Biochemist: The target is a Uma2 family endonuclease from Cytophagales: METLVAPLLSDYEADRRKPMPSKNHAFIQMRISGTLFSCYASQFTILPEIRIEITGSDYTPDICIYPLIPFDSRHDEIRMTELPLTAIEILSPTQSVEELVAKFEVYFGAGVRSGWLVQPALQTIFLLTPDQKISVFHDELLVDPTTGIELNLSEVFQ

The starting binder is: RNDLALLLRIAERLARVLADSGARITIEPNDEDDEEFIITIEADDPDDVEEAVEEVRERLRGYRYHIYVIKRER

The predicted pose of the binder on its target:
Amino acid sequence: METLVAPLLSDYEADRRKPMPSKNHAFIQMRISGTLFSCYASQFTILPEIRIEITGSDYTPDICIYPLIPFDSRHDEIRMTELPLTAIEILSPTQSVEELVAKFEVYFGAGVRSGWLVQPALQTIFLLTPDQKISVFHDELLVDPTTGIELNLSEVFQ
Amino acid sequence: RNDLALLLRIAERLARVLADSGARITIEPNDEDDEEFIITIEADDPDDVEEAVEEVRERLRGYRYHIYVIKRER
């Protein structure tokens, strides 16, 4: 008999299709979001933890990069029907790479232009595009050719 | 049949082995043959990556691919 039971996802986690963030996941999510905001807030809208709808299903990427969207306090969206340019997923200790790849395949089939798969244990970001190209970034400047966005990985994995 | 998950696992393994080498890694489909893919490894010293390349070749049995190891320009 198994003496350890894998935790069931809470209702919140099941609705989001992902586990709650670990400490390192949260550190990296904040560092990426903050760095992108600092460098690109005039060109792109960076939305962490936003719900997006794809073909009747909901997904919540860790970070979405959109074209610039003005803040409008009179018109809010709890569920985006517009797709991001880029979806960023940070691997949590309880997830598999295959789970994140399955999400990226859905995103690319819908029209998302690039995906960043972040592996904290490797201090590495894998940049994916719909044509199945994978570029590996470790201890280097990440460059996303679909948006021109750059990210210095030394600012992420401190 | 080259799926994204397989290509990512190969990229991940290369990233693990080459983390301290400064190598730049790209995996992509062959423009002229979509059943074939290309791994490019840009390394400061191409001889330093040979063991990783051998390991990748073993995992890729049954697939069609090319691996290019080139000297990284800095």
């Amino acid at each position: 008999m198994e003496t350890l039971v894998a935790p069931l996802l809470s209702d919140y986690e099941a609705d989001r299709r992902k586990p709650m963030p670990s400490k390192n996941h949260a550190f990296i999510q904040m560092r990426i979001s903050g760095t992108l905001f600092s460098c690109y807030a005039s060109q792109f809208t960076i939305l962490p933890e936003i719900r997006i709808e794809i073909t009747g299903s909901d997904y919540t990427p860790d970070i979405c990069i959109y074209p610039l969207i003005p803040f409008d306090s009179r018109h809010d969206e709890i569920r985006m029907t517009e797709l991001p340019l880029t979806a960023i997923e940070i691997l949590s200790p309880t997830q598999s790479v295959e789970e994140l790849v399955a999400k990226f395949e859905v995103y690319f089939g819908a029209g998302v232009r690039s995906g960043w798969l972040v592996q904290p244990a490797l201090q590495t970001i894998f940049l994916l595009t719909p044509d199945q190209k994978i570029s590996v970034f470790h201890d280097e400047l990440l460059v996303d050719p679909t948006t021109g966005i750059e990210l210095n990985l030394s600012e992420v994995f401190q | 049949r080259n799926d994204l998950a397989l290509l990512l696992r190969i990229a991940e393994r290369l990233a693990r082995v080459l983390a301290d080498s400064g190598a730049r890694i790209t995996i992509e489909p062959n423009d002229e043959d979509d059943e074939e893919f290309i791994i490019t490894i840009e390394a400061d010293d191409p001889d330093d990556v040979e063991e990783a390349v051998e390991e990748v070749r073993e995992r890729l049995r049954g697939y069609r691919y090319h691996i290019y190891v080139i000297k990284r320009e800095r």

Structural biologist: All structures and binding outcomes here are computed predictions, not measurements.

Biochemist: The binder's Arg24, on its first strand, forms a salt bridge with the target's Glu140. Does binding rise with leucine in place of Arg24?

Structural biologist: No, predicted binding stays flat. Leucine rests against the target's Phe137 instead, perhaps offsetting the lost bridge.

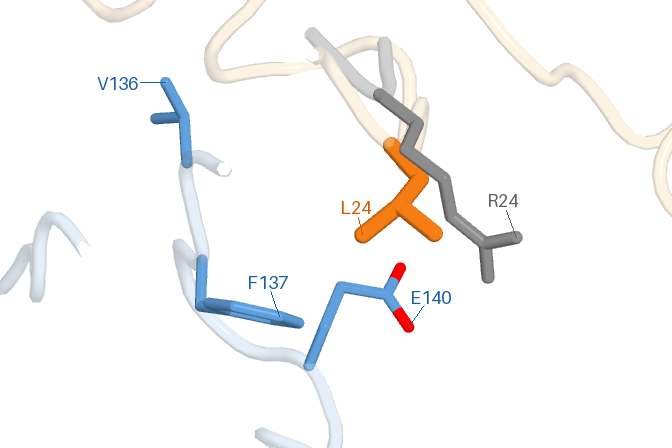
Leucine in place of Arg24 near Phe137 and Glu140, with the old side chain gray, the new orange and target residues blue. Here and below, any dashes link polar atoms that lie close in one sampled model; some don't hold up in repeat predictions, and the text doesn't count them.

Biochemist: Pro29, further along, lies against the target's Asp131 and Gln132. Would glutamate in place of Pro29 bind differently?

Structural biologist: Essentially no differently, as modelled. Glutamate only grazes both, suggesting that this packing matters little.

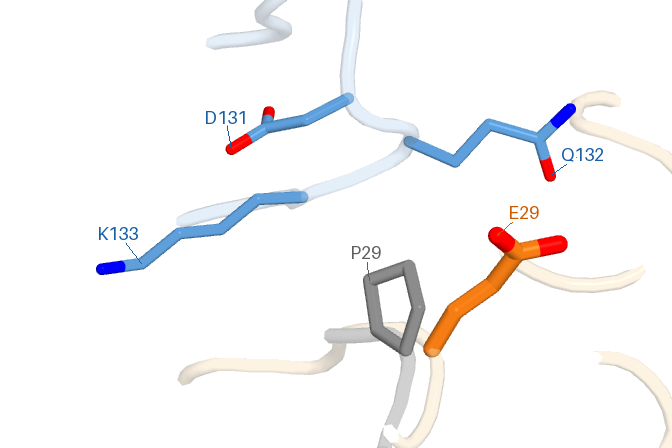
Glutamate in place of Pro29, near the target's Asp131 and Gln132.

Biochemist: Next come aspartate in place of Ala5, lysine in place of Arg9 and aspartate in place of Ile27. The originals respectively touch the target's Val101, pair with its Glu98 and hydrogen-bond through the backbone to its Ile134. Does this candidate outperform the working design?

Structural biologist: No, it is predicted to underperform badly, with no reliable placement on the target. Carboxylates beside hydrophobic surface may be costly, but no single change can be blamed.

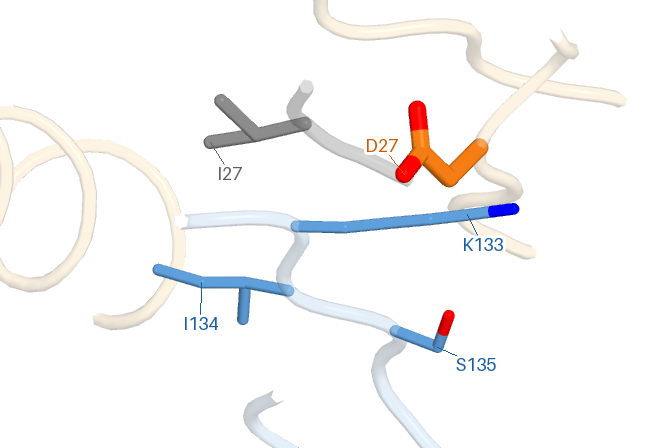
Aspartate in place of Ile27, overlaid on the earlier pose beside the target's Ile134.

Biochemist: In the first helix, Ala5 meets the target's Val101, Leu7 brushes its Gln132 and Ile134, and Glu12 contacts its Gln119 and Phe126. Are proline in place of Ala5, valine in place of Leu7 and tyrosine in place of Glu12 an improvement?

Structural biologist: No, a large predicted step backward. Proline keeps its contact, valine packs against Ile134, and tyrosine adds the target's Val97 and a hydrogen bond to Gln119. Contacts don't explain the loss, though proline and valine may weaken the helix.

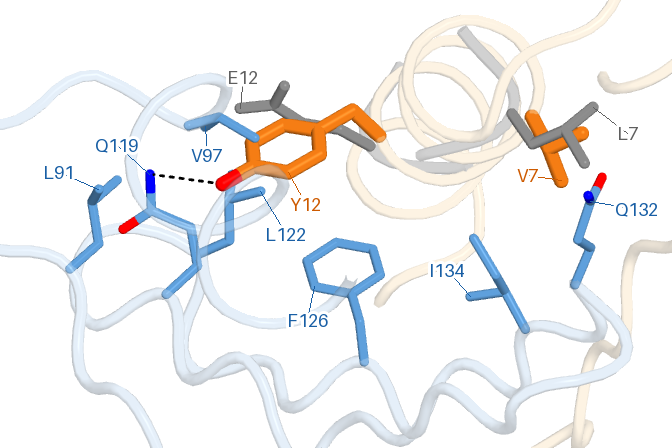
Tyrosine in place of Glu12 and valine in place of Leu7, with the target's Gln119, Phe126 and Ile134.

Biochemist: Does binding improve with threonine in place of Asp3, which skims the target's Gln132, tyrosine in place of the salt-bridging Arg24, and alanine in place of the backbone-paired Ile27?

Structural biologist: No, computed binding declines sharply. Threonine makes no lasting contact, tyrosine meets the target's Phe137, and alanine keeps the backbone bond. Possibly alanine supports the strand poorly, but it isn't tested alone.

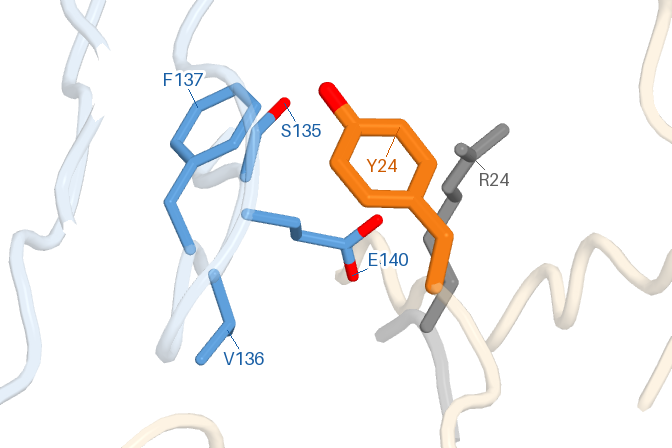
Tyrosine in place of Arg24, near the target's Phe137 and Glu140.

Biochemist: Ala11 sits against the target's Phe126, Gly22 grazes its Glu140, and Ile25 packs and backbone-bonds with its Val136. Does binding rise with leucine in place of Ala11, glutamate in place of Gly22 and leucine in place of Ile25?

Structural biologist: No, predicted binding falls steeply. Leu11 also reaches the target's Ile134 and Val136, Glu22 finds no steady partner, and Leu25 keeps only the backbone bond. The binder's Ala15 and Arg16 lose their contacts, hinting at a displaced helix.

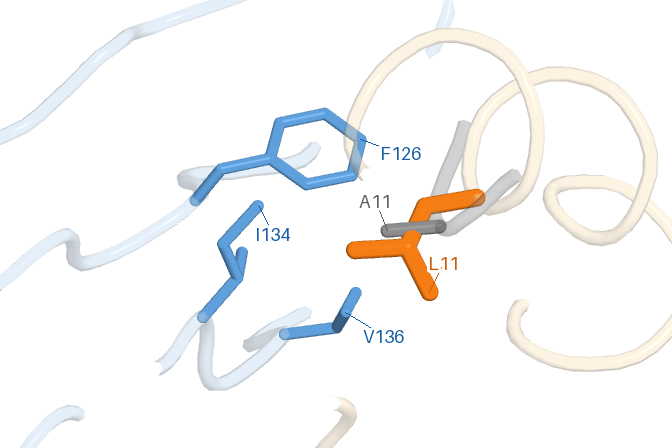
Leucine in place of Ala11, with the target's Phe126, Ile134 and Val136.

Biochemist: Leu8 nestles among the target's Val97, Phe126 and Ile134, Ala19 touches its His138, and Pro29 its Asp131 and Gln132. Would glutamate in place of Leu8, glycine in place of Ala19 and leucine in place of Pro29 bind differently?

Structural biologist: Yes, more weakly, as modelled. They hydrogen-bond to the target's Gln119, His138 and Gln132 respectively, but burying glutamate among hydrophobic residues may cost more than those bonds return.

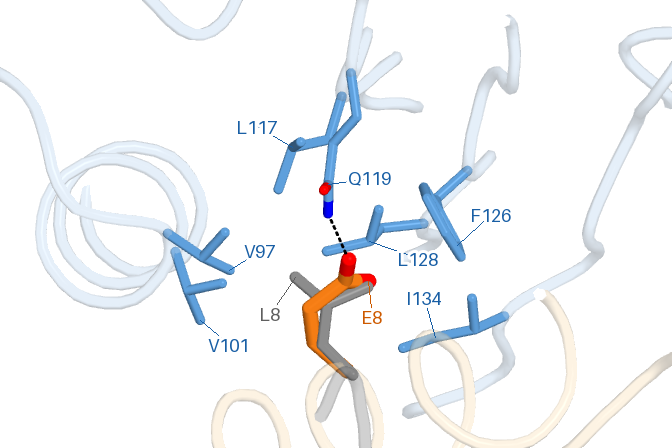
Glutamate in place of Leu8, among the target's Val97, Gln119 and Phe126.

Biochemist: Leu4 covers the target's Val101, Gln132 and Ile134. Do lysine in place of Leu4, lysine in place of neighbouring Ala5 and serine in place of the loop's Gly22 outperform the working design?

Structural biologist: No, the candidate is predicted to underperform greatly. Lys5 still touches Val101 and Ser22 hydrogen-bonds to the target's Asp139, but Lys4 makes only glancing contacts. Lost hydrophobic packing is a plausible contributor.

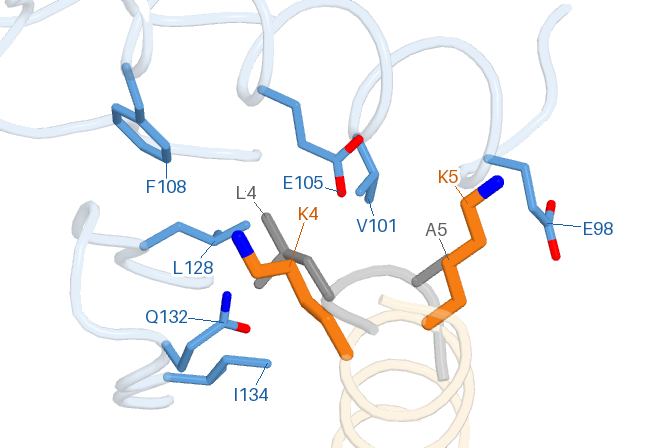
Lysine in place of both Leu4 and Ala5, near the target's Val101 and Ile134.

Biochemist: Asp3 skims the target's Gln132, Ala11 meets its Phe126, and Thr26 its Lys133. Are histidine in place of Asp3, isoleucine in place of Ala11 and valine in place of Thr26 an improvement?

Structural biologist: No, a big step backward in the predictions. Histidine stays peripheral, valine adds the target's Ser135, and isoleucine adds its Ile134 and Val136. The binder's Ala15 again leaves Phe126, so crowding at position 11 is a suspect.

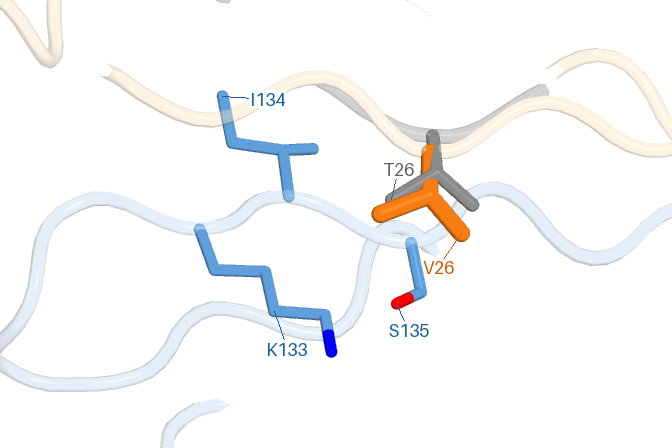
Valine in place of Thr26, beside the target's Lys133 and Ser135.

Biochemist: Does binding improve with lysine in place of Arg24, the partner of the target's Glu140?

Structural biologist: No, predicted binding is on a par. Lysine scarcely reaches Glu140, so that bridge looks dispensable.

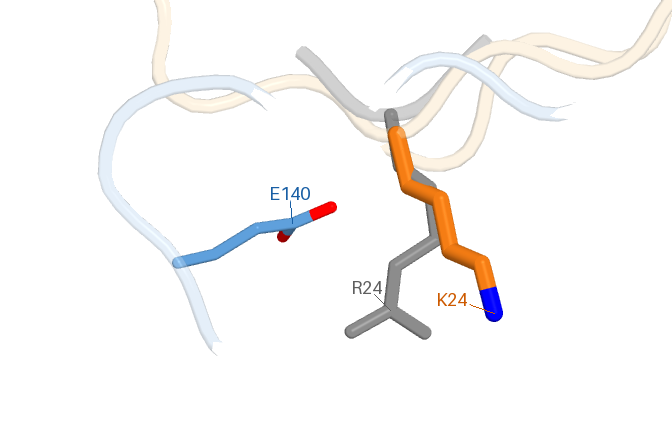
Lysine in place of Arg24, near the target's Glu140.

Biochemist: Does binding rise with tyrosine in place of Ile27, whose backbone pairs with the target's Ile134?

Structural biologist: No, computed binding stays flat. The backbone bond persists, and tyrosine takes over packing against the target's Val136 from the binder's Ile25, apparently an even trade.

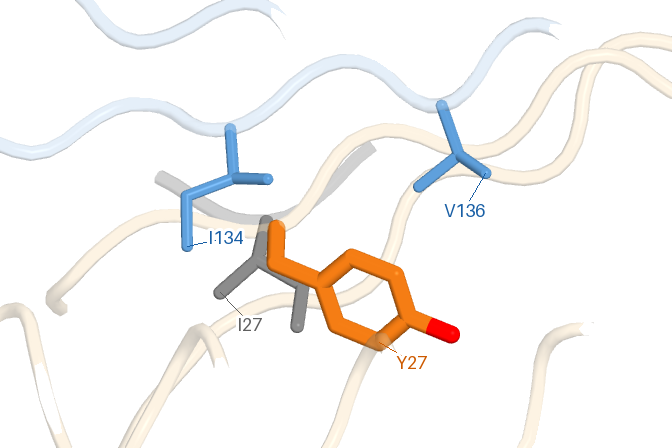
Tyrosine in place of Ile27, with the target's Ile134 and Val136.

Biochemist: Would phenylalanine in place of Leu8, amid the target's Val97, Phe126 and Ile134, bind differently?

Structural biologist: Yes, more strongly, as modelled, and it becomes the working design. The ring keeps those contacts and adds the target's Val101, Leu117 and Leu128, probably filling this hydrophobic pocket more completely.

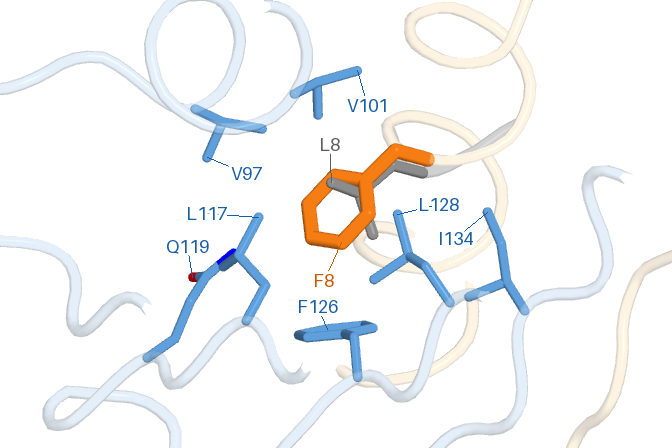
Phenylalanine in place of Leu8, among the target's Val101, Leu117, Phe126 and Leu128.

Biochemist: Asp3 brushes the target's Gln132, Ile27 pairs with its Ile134, and His66, on the binder's third strand, has no steady target contact. Do serine in place of Asp3, valine in place of Ile27 and lysine in place of His66 outperform the working design?

Structural biologist: Yes, the candidate is predicted to outperform it, so all three carry forward. Their own contacts stay much the same, while the binder's Asn2 gains a backbone hydrogen bond to Gln132. That may help, but no single change earns the credit.

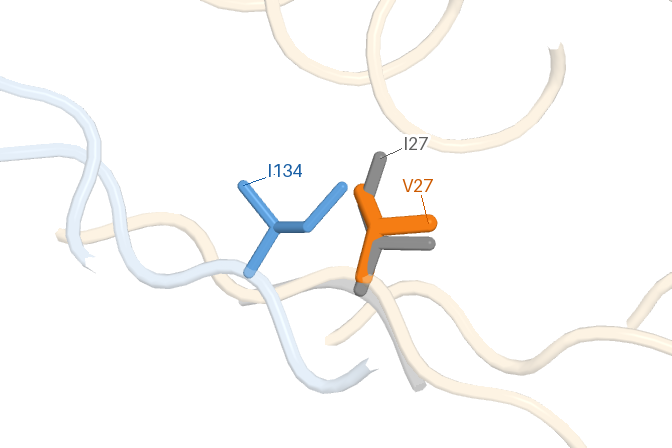
Valine in place of Ile27, beside the target's Ile134.

Biochemist: Thr26 now touches the target's Lys133 and Ser135. Is isoleucine in place of Thr26 an improvement?

Structural biologist: No, it is predicted to be on par. Isoleucine keeps only Lys133, suggesting that the hydroxyl is unnecessary.

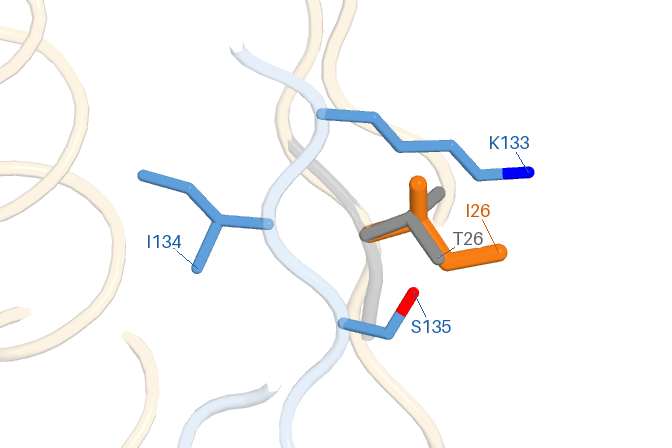
Isoleucine in place of Thr26, near the target's Lys133 and Ser135.

Biochemist: Ala5 now only grazes the target's Val101. Does binding improve with leucine in place of Ala5?

Structural biologist: No, computed binding is comparable. Leucine lies against the target's Glu98 and Val101, perhaps too near the rim to matter.

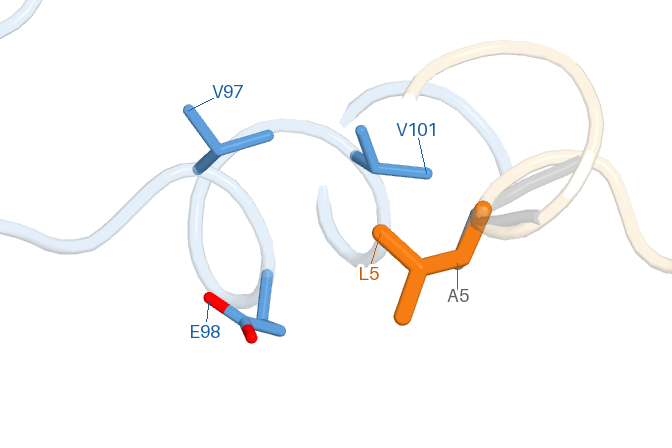
Leucine in place of Ala5, with the target's Glu98 and Val101.

Biochemist: Does binding rise with methionine in place of Phe8, in the hydrophobic pocket?

Structural biologist: No, predicted binding stays flat. Methionine keeps the pocket contacts except the target's Leu128, so hydrophobic reach seems to matter more than aromaticity.

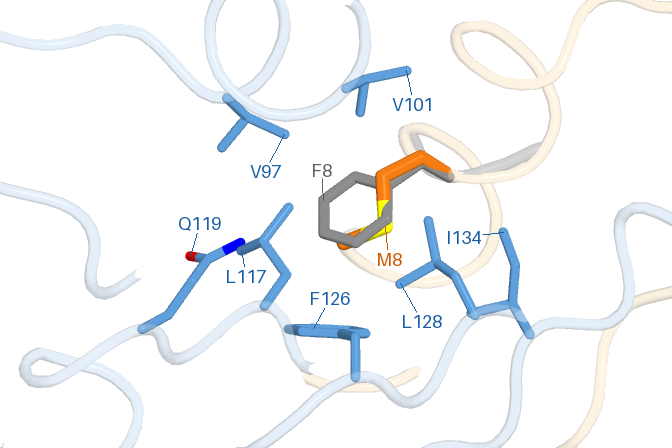
Methionine in place of Phe8, among the target's Leu117, Phe126 and Leu128.

Biochemist: Ala5 and Ala19 skim the target's Val101 and His138, and Ile25 pairs with its Val136. Would leucine in place of Ala5, lysine in place of Ala19 and valine in place of Ile25 bind differently?

Structural biologist: Essentially no differently, as modelled. Leucine packs as before, valine preserves the strand contacts, and lysine touches His138 and hydrogen-bonds to the backbone of the target's Leu122. These peripheral additions apparently contribute little.

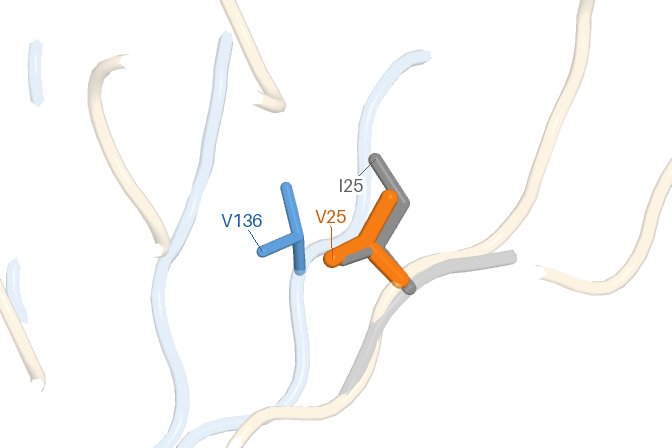
Valine in place of Ile25, beside the target's Val136.

Biochemist: Ala15 rests on the target's Phe126, while Ile25 and Thr26 line its strand. Do histidine in place of Ala15, valine in place of Ile25 and isoleucine in place of Thr26 outperform the working design?

Structural biologist: No, they are predicted to perform alike. The strand contacts hold, and histidine hydrogen-bonds to the target's Thr124 and meets its Val136 and His138. That may offset positions 11 and 15 both leaving Phe126.

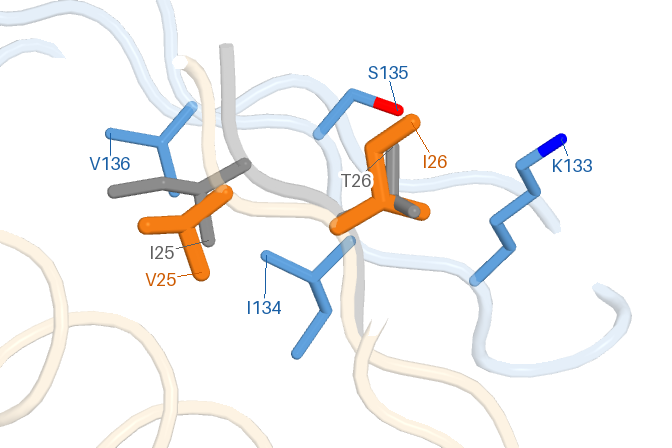
Valine in place of Ile25 and isoleucine in place of Thr26, along the target's Lys133 to Val136.

Biochemist: Ala11 now touches the target's Phe126 and Ile134. Is leucine in place of Ala11, alone, an improvement?

Structural biologist: No, a large predicted step backward. Leucine adds the target's Val136, but the binder's Asn2 loses its hydrogen bond and its Arg16 leaves the target's Leu122. Bulk here probably wedges the helix away, consistent with both earlier candidates that enlarge this residue.

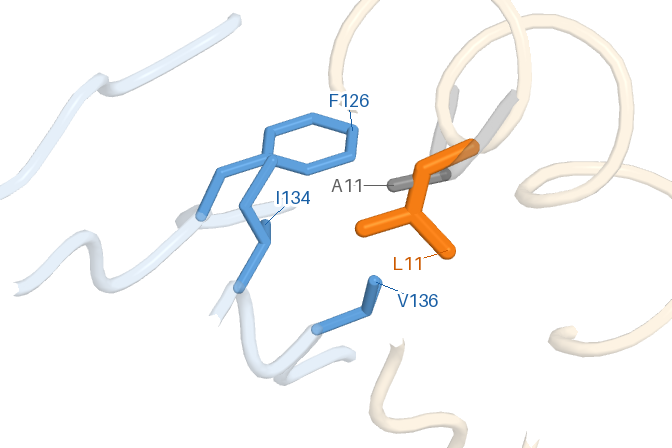
Leucine in place of Ala11, against the target's Phe126, Ile134 and Val136.

Biochemist: Which design comes out best overall?

Structural biologist: The one carrying Ser3, Phe8, Val27 and Lys66, which has a confidently modelled interface and is predicted to bind better than the start: RNSLALLFRIAERLARVLADSGARITVEPNDEDDEEFIITIEADDPDDVEEAVEEVRERLRGYRYKIYVIKRER

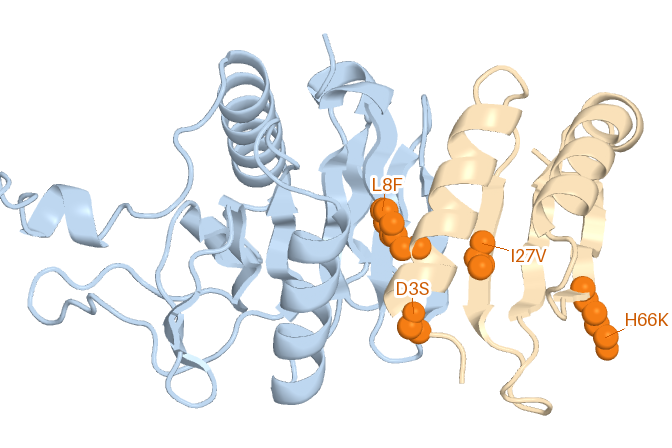
The final complex, with the target pale blue, the binder pale orange and changed side chains as orange spheres.

Biochemist: What does this target want from a binder?

Structural biologist: The predictions favor a helix covering its hydrophobic patch, alongside a strand whose positions 25 and 27 pair through the backbone with the target's Val136 and Ile134. Valine or isoleucine suits both positions. On the helix, they favor phenylalanine or methionine at 8, a small alanine at 11 and, less certainly, leucine at 4. The best design also keeps Arg9 paired with the target's Glu98, and Glu12 against its Gln119 and Phe126, though neither is tested alone. Binder positions 5, 24, 26 and 29 tolerate some variation.

The clearest thing to avoid is bulk at 11. Charge at 4, 8 or 27, alanine at 27 and proline within the helix also look unfavorable, though that evidence comes only from combined changes.